# Side-chain replacements in a nanobody designed against Gp65

The nanobody covers a patch of Gp65, a protein from Burkholderiaceae, made up of several strands, a connecting loop and part of a helix. Nothing here has been tested in the laboratory: the structures and all effects on binding are a model's predictions.

Target sequence: MSEIACIELSSVPAPLVSCAARRVDGKSGDRVIAFNGCPVVGREVDGGEIEFSFPRTIEIRESLIDWMLYWGIPFRVMP

Starting nanobody sequence: EVQLVESGGGVVQPGGSLRLSCAASGFSISDYWMHWVRQAPGKGPEWVSSIYGDYDFTLYADSVKGRFTISRDNSKNTLYLQMNSLRPEDTALYYCARTLGFPGGSLGDVSAFDYSSQGTLVTVSS

Residues are numbered sequentially along each chain, without an antibody numbering scheme. On the target, the strands include Ala21 to Arg23, Asp25 and Val32 to Ala34, the loop runs from Phe35 to Val41, and the helix supplies Glu59, Ile60 and Ser63. Each variant is built on, and compared with, the best design so far.

(1) The G101I variant's predicted affinity for the target increases. Binder Gly101 only grazes target Gly37, Cys38 and Pro39, whereas isoleucine rests against them, and binder Trp33 gains a hydrogen bond to the backbone of target Pro39. A side chain here may fill space beside the target loop or restrain a backbone that glycine leaves flexible. G101I is carried forward.

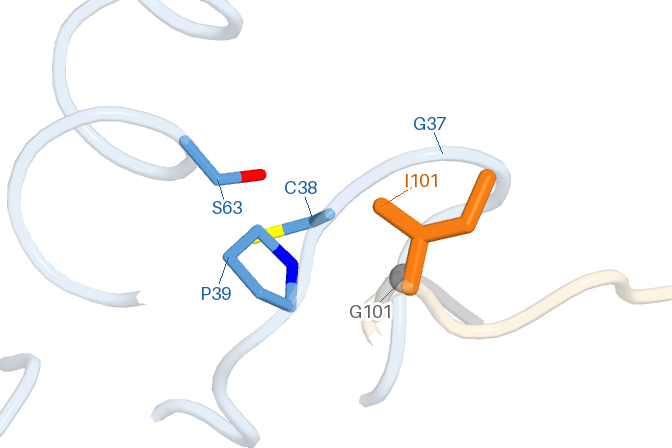
G101I beside target Gly37, Cys38, Pro39 and Ser63, with the old side chain in gray, the new one in orange and target residues in blue. Here and below, any dashes link polar atoms that lie close in one sampled model; the text goes by what most predictions agree on, which may be fewer bonds.

(2) Y52K is predicted to be an improvement. Tyrosine lies against target Val40 and Val41, and lysine keeps only Val41. Nearby, binder Asp54 now meets Val41 and hydrogen-bonds to its backbone, while binder Asp56 loses both a backbone hydrogen bond and a like-charge approach to target Asp25. The benefit may come from these neighbouring changes. Y52K is carried forward.

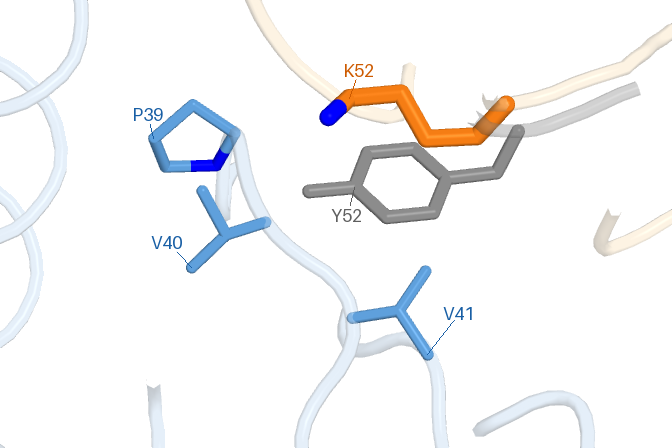
Y52K with target Pro39, Val40 and Val41.

(3) As far as binding the target goes, Y32L is computed to be detrimental. Leucine preserves the tyrosine's contact with target Ile60 but cannot make its hydrogen bond to Glu59, suggesting that this part of the helix rewards a polar group as well as packing. Tyr32 stays.

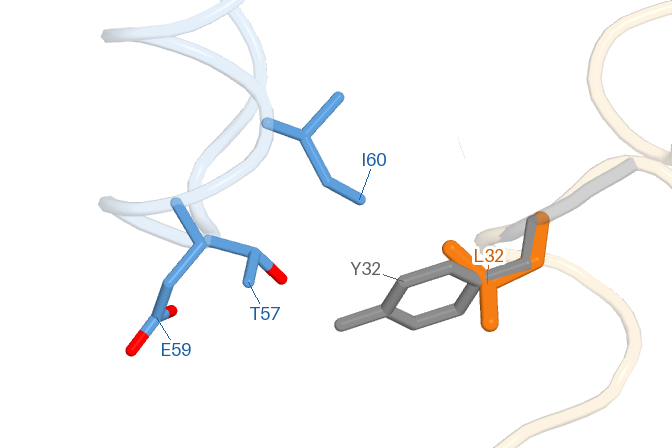
Y32L with target Thr57, Glu59 and Ile60.

(4) The L100D variant's modelled affinity decreases. Leucine sits against target Glu59, Ile60 and Ser63, while aspartate only brushes Pro39 and Ile60. Lost packing and a negative charge near Glu59 probably outweigh a new hydrogen bond from binder Lys52 to the target Pro39 backbone. Leu100 is retained.

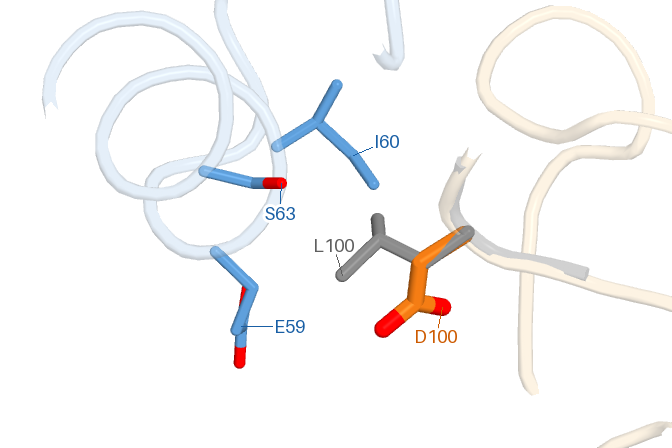
L100D with target Glu59, Ile60 and Ser63.

(5) F57E is expected to be a large setback. Phenylalanine spans target Ala21 to Arg23, Val32 to Ala34, and Val41. With glutamate, the nanobody cannot be placed reliably on the target. A charged group is presumably a poor substitute for a ring on this largely nonpolar surface. Phe57 stays.

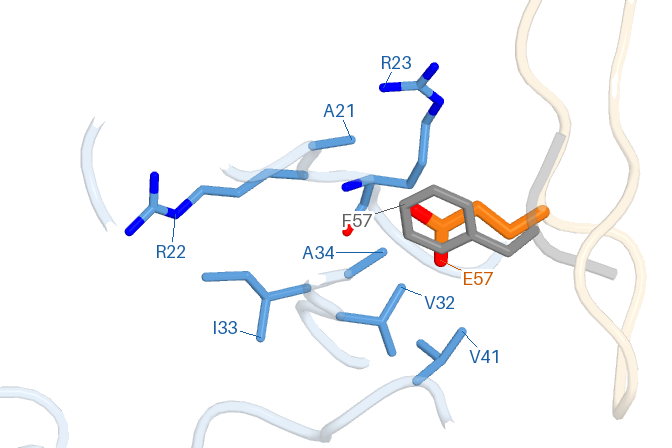
F57E laid onto the earlier design's pose, with target Ala21 to Arg23, Val32 to Ala34, and Val41.

(6) For predicted binding, Y55F is neutral. Phenylalanine keeps the tyrosine's contacts with target Asp25, Val32 and Val41 and also reaches Arg43. The hydroxyl appears dispensable, and the added contact brings no evident gain. Tyr55 remains.

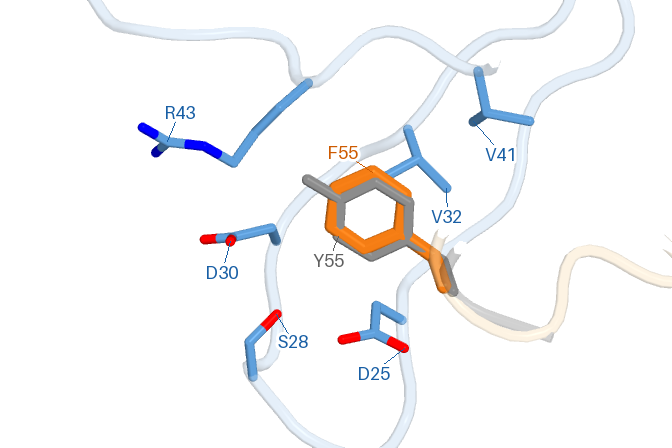
Y55F with target Asp25, Val32, Val41 and Arg43.

(7) The I101K variant's computed affinity is maintained. Lysine lies against target Gly37 but gives up isoleucine's contacts with Cys38 and Pro39, and binder Lys52 replaces Trp33 as the hydrogen-bond partner of the target Pro39 backbone. Isoleucine's particular packing therefore seems unnecessary. With nothing gained, Ile101 stays.

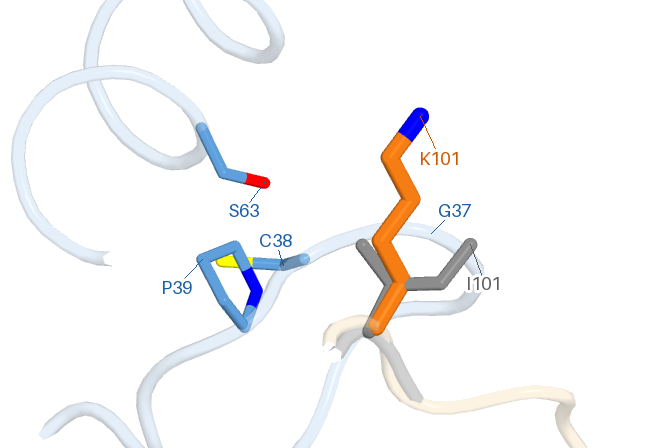
I101K with target Gly37, Cys38, Pro39 and Ser63.

(8) K52M is predicted to be a setback. Methionine touches target Val41 as lysine does, but binder Asp54 loses its packing and hydrogen bond with that residue. Since Asp54 also lacks them with tyrosine at position 52, lysine's positive charge may help hold the aspartate in place. Lys52 is retained.

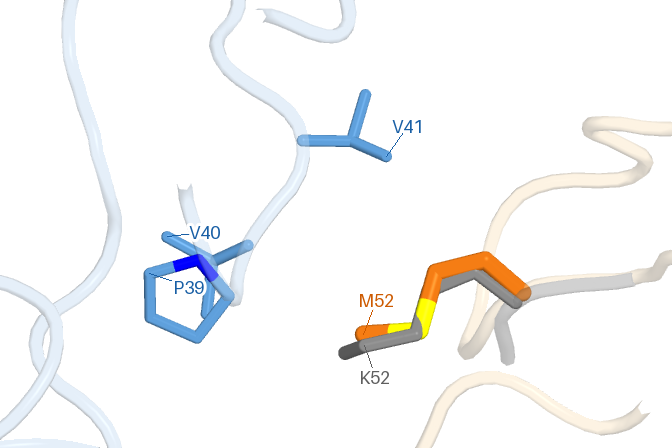
K52M with target Pro39, Val40 and Val41.

(9) In terms of modelled binding, D56L is detrimental. Aspartate makes only glancing contact with target Lys27, and leucine does the same with target Asp25. These contacts do not explain the loss. Asp56 stays.

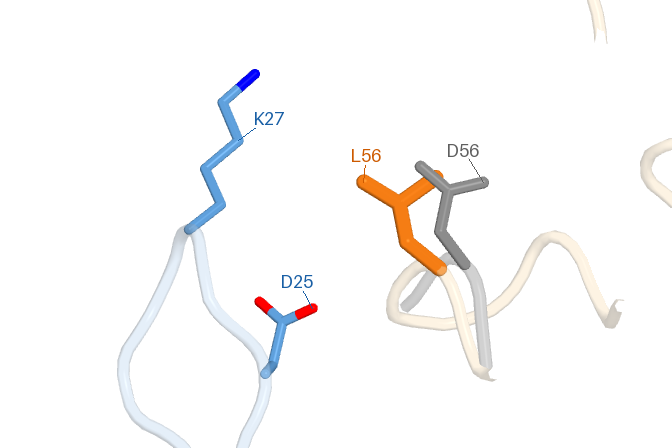
D56L with target Asp25 and Lys27.

(10) The W33G variant's predicted affinity decreases sharply. Tryptophan covers target Ala34 and Val41 and hydrogen-bonds to the Pro39 backbone, whereas the glycine variant yields no dependable bound arrangement. Removing the indole probably leaves a gap in the middle of the interface. Trp33 is kept.

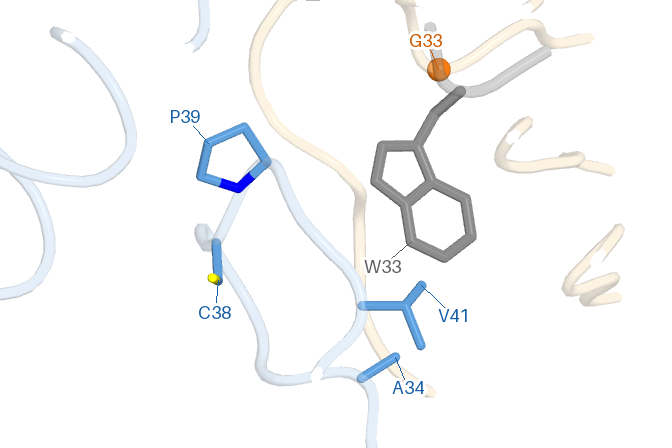
W33G with target Ala34, Cys38, Pro39 and Val41.

(11) D54Y is expected to be a step backward. Aspartate contacts target Val41 and hydrogen-bonds to its backbone, while tyrosine finds no lasting partner on the target. Binder Lys52 gains a hydrogen bond to the target Pro39 backbone, which apparently does not compensate. Asp54 remains.

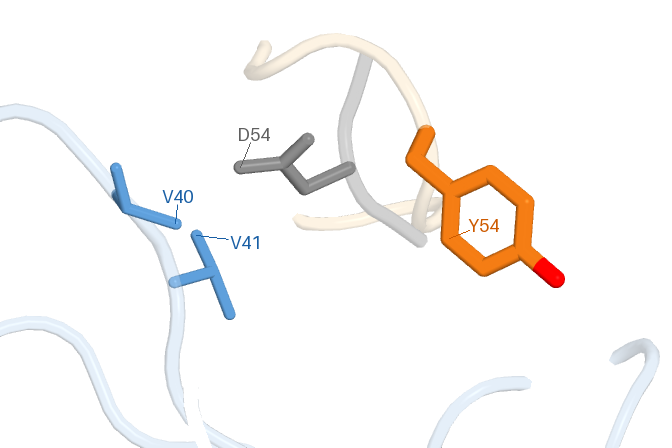
D54Y with target Val40 and Val41.

(12) As far as predicted binding goes, I101W is neutral. Tryptophan rests on target Gly37, Cys38 and Pro39, as isoleucine does. Branched, charged and aromatic residues fare alike here, suggesting that replacing glycine matters more than the choice among them. Ile101 stays.

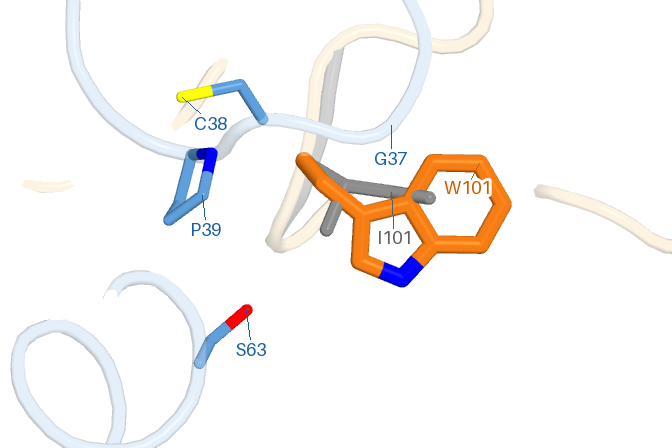
I101W with target Gly37, Cys38, Pro39 and Ser63.

(13) The G104D variant's modelled affinity decreases. Glycine scarcely reaches target Asn36, whereas aspartate packs against it and forms a hydrogen bond, and binder Lys52 bonds to the target Pro39 backbone. Added contacts cannot account for the decline, so the cost may lie in the shape of the binder's loop. Gly104 is retained.

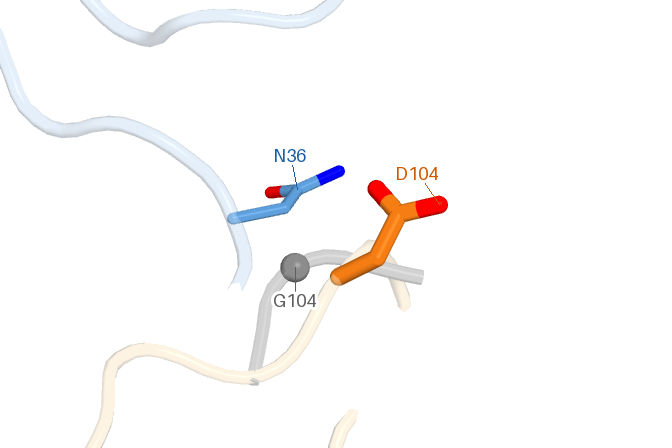
G104D with target Asn36.

(14) F57W is predicted to be a major setback. Tryptophan contacts the same target residues as phenylalanine, but binder Trp33 loses its hold on target Ala34, Val41 and the Pro39 backbone. New hydrogen bonds, from binder Lys52 to target Pro39 and from binder Tyr55 to target Arg23 and Asp30, do not rescue the variant. The larger ring probably crowds Trp33 off the surface they share. Phe57 stays.

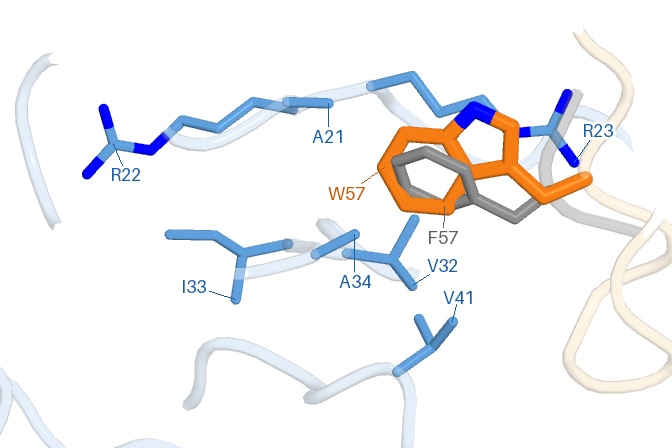
F57W with target Ala21 to Arg23, Val32 to Ala34, and Val41.

(15) For computed binding, T58I is neutral. Binder residue 58 hydrogen-bonds to target Arg23 through its backbone, which isoleucine can do as readily as threonine. Binder Lys52 gains its bond to the target Pro39 backbone without evident benefit. Thr58 remains.

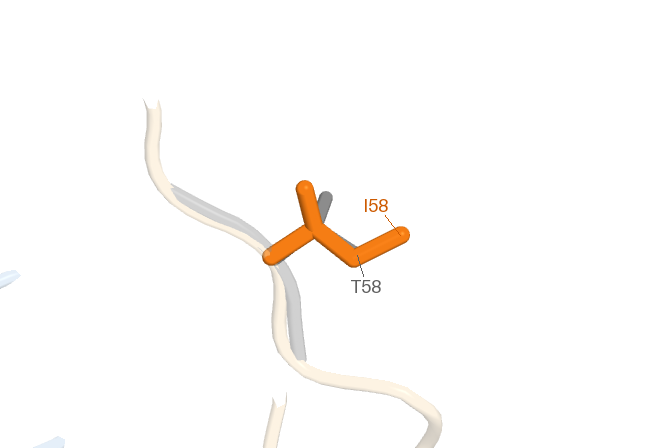
T58I, with no target residue near enough to be drawn.

(16) The G104R variant's predicted affinity decreases. Arginine, like glycine, only skims target Asn36, and binder Lys52 again bonds to the target Pro39 backbone. The contacts offer no explanation, but losses with both charges suggest that the binder's loop favors glycine's small size or backbone freedom. Gly104 is kept.

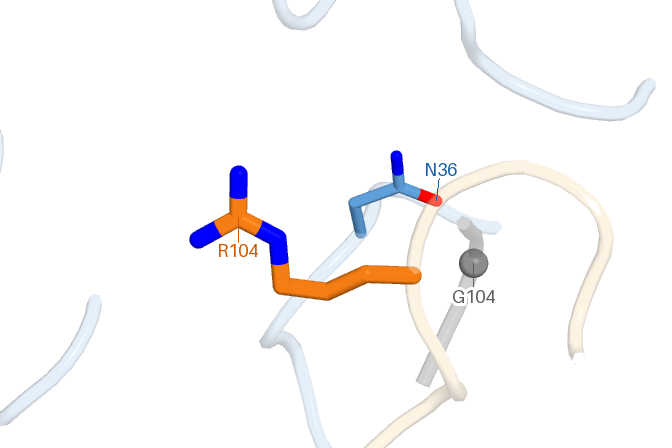
G104R with target Asn36.

(17) D54F is expected to be a setback. Phenylalanine gives up aspartate's packing and hydrogen bond at target Val41 and merely brushes target Ser53, although binder Lys52 gains the bond to the target Pro39 backbone. As with tyrosine, a bulky ring seems unable to replace a short hydrogen-bond acceptor. Asp54 stays.

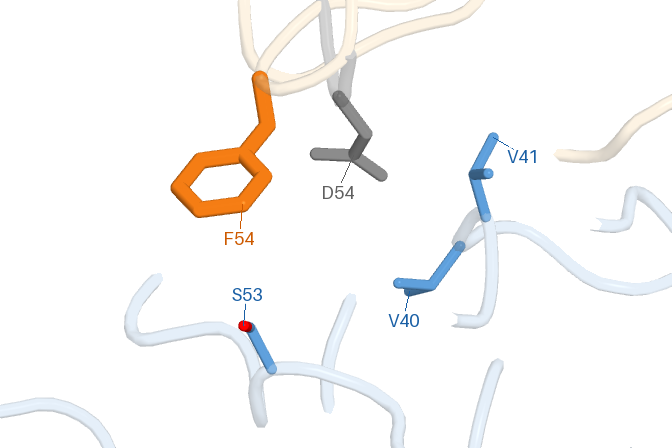
D54F with target Val40, Val41 and Ser53.

(18) As far as modelled binding goes, P103L is beneficial. Proline has no persistent target contact and leucine only grazes target Asn36, but binder Leu100 now also rests against target Pro39. With so little direct contact, the gain may arise because removing proline lets the binder's loop settle differently. P103L is carried forward.

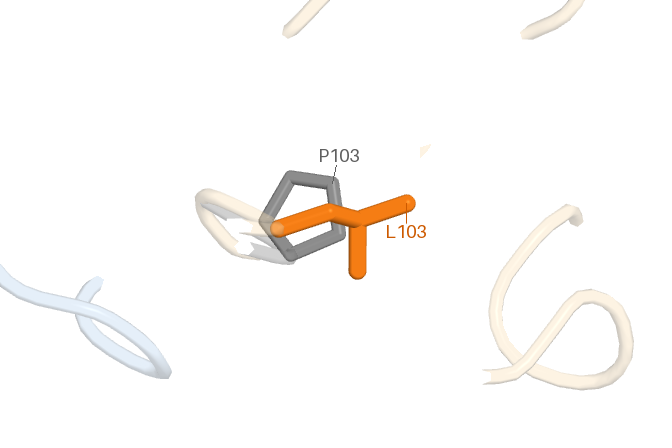
P103L, with no target residue near enough to be drawn.

The best design overall combines Y52K, G101I and P103L. It is predicted to bind far better than the starting nanobody, and its interface is modelled with confidence.

Final nanobody sequence: EVQLVESGGGVVQPGGSLRLSCAASGFSISDYWMHWVRQAPGKGPEWVSSIKGDYDFTLYADSVKGRFTISRDNSKNTLYLQMNSLRPEDTALYYCARTLIFLGGSLGDVSAFDYSSQGTLVTVSS

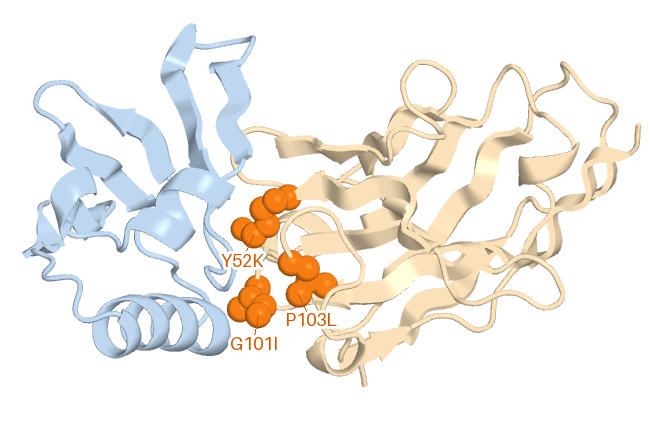
The final complex, with the target in pale blue, the binder in pale orange and the side chains changed by Y52K, G101I and P103L as orange spheres.

For this target, the predictions favor an interface built around binder Phe57 and Trp33, which share the nonpolar surface at target Ala34 and Val41. The largest losses follow from glutamate or tryptophan at position 57 and glycine at position 33, so both ring character and size appear to matter. Binder Phe102 also lies on target Ala21, Ala34 and Phe35 and pairs its backbone with those of Gly37 and Cys38, although no variant tests it.

Around this core, the predictions favor binder Lys52 together with Asp54, which in the final design hydrogen-bond to the target backbone at Pro39 and Val41, respectively. Against the target helix they favor a nonpolar side chain at binder position 100 and a hydrogen-bonding tyrosine at 32. Elsewhere in the binder, position 101 does better with a side chain than with glycine, 103 with leucine than with proline, and 104 with glycine than with either charged residue tried. Phenylalanine at 55 and isoleucine at 58 are tolerated.

Beyond disturbing the aromatic core, the changes predicted to weaken binding are an aromatic ring at binder position 54, methionine at 52, leucine at 32 or 56, aspartate at 100, and aspartate or arginine at 104. Extra contacts alone are a poor guide, particularly when they come at the expense of the packing of Trp33.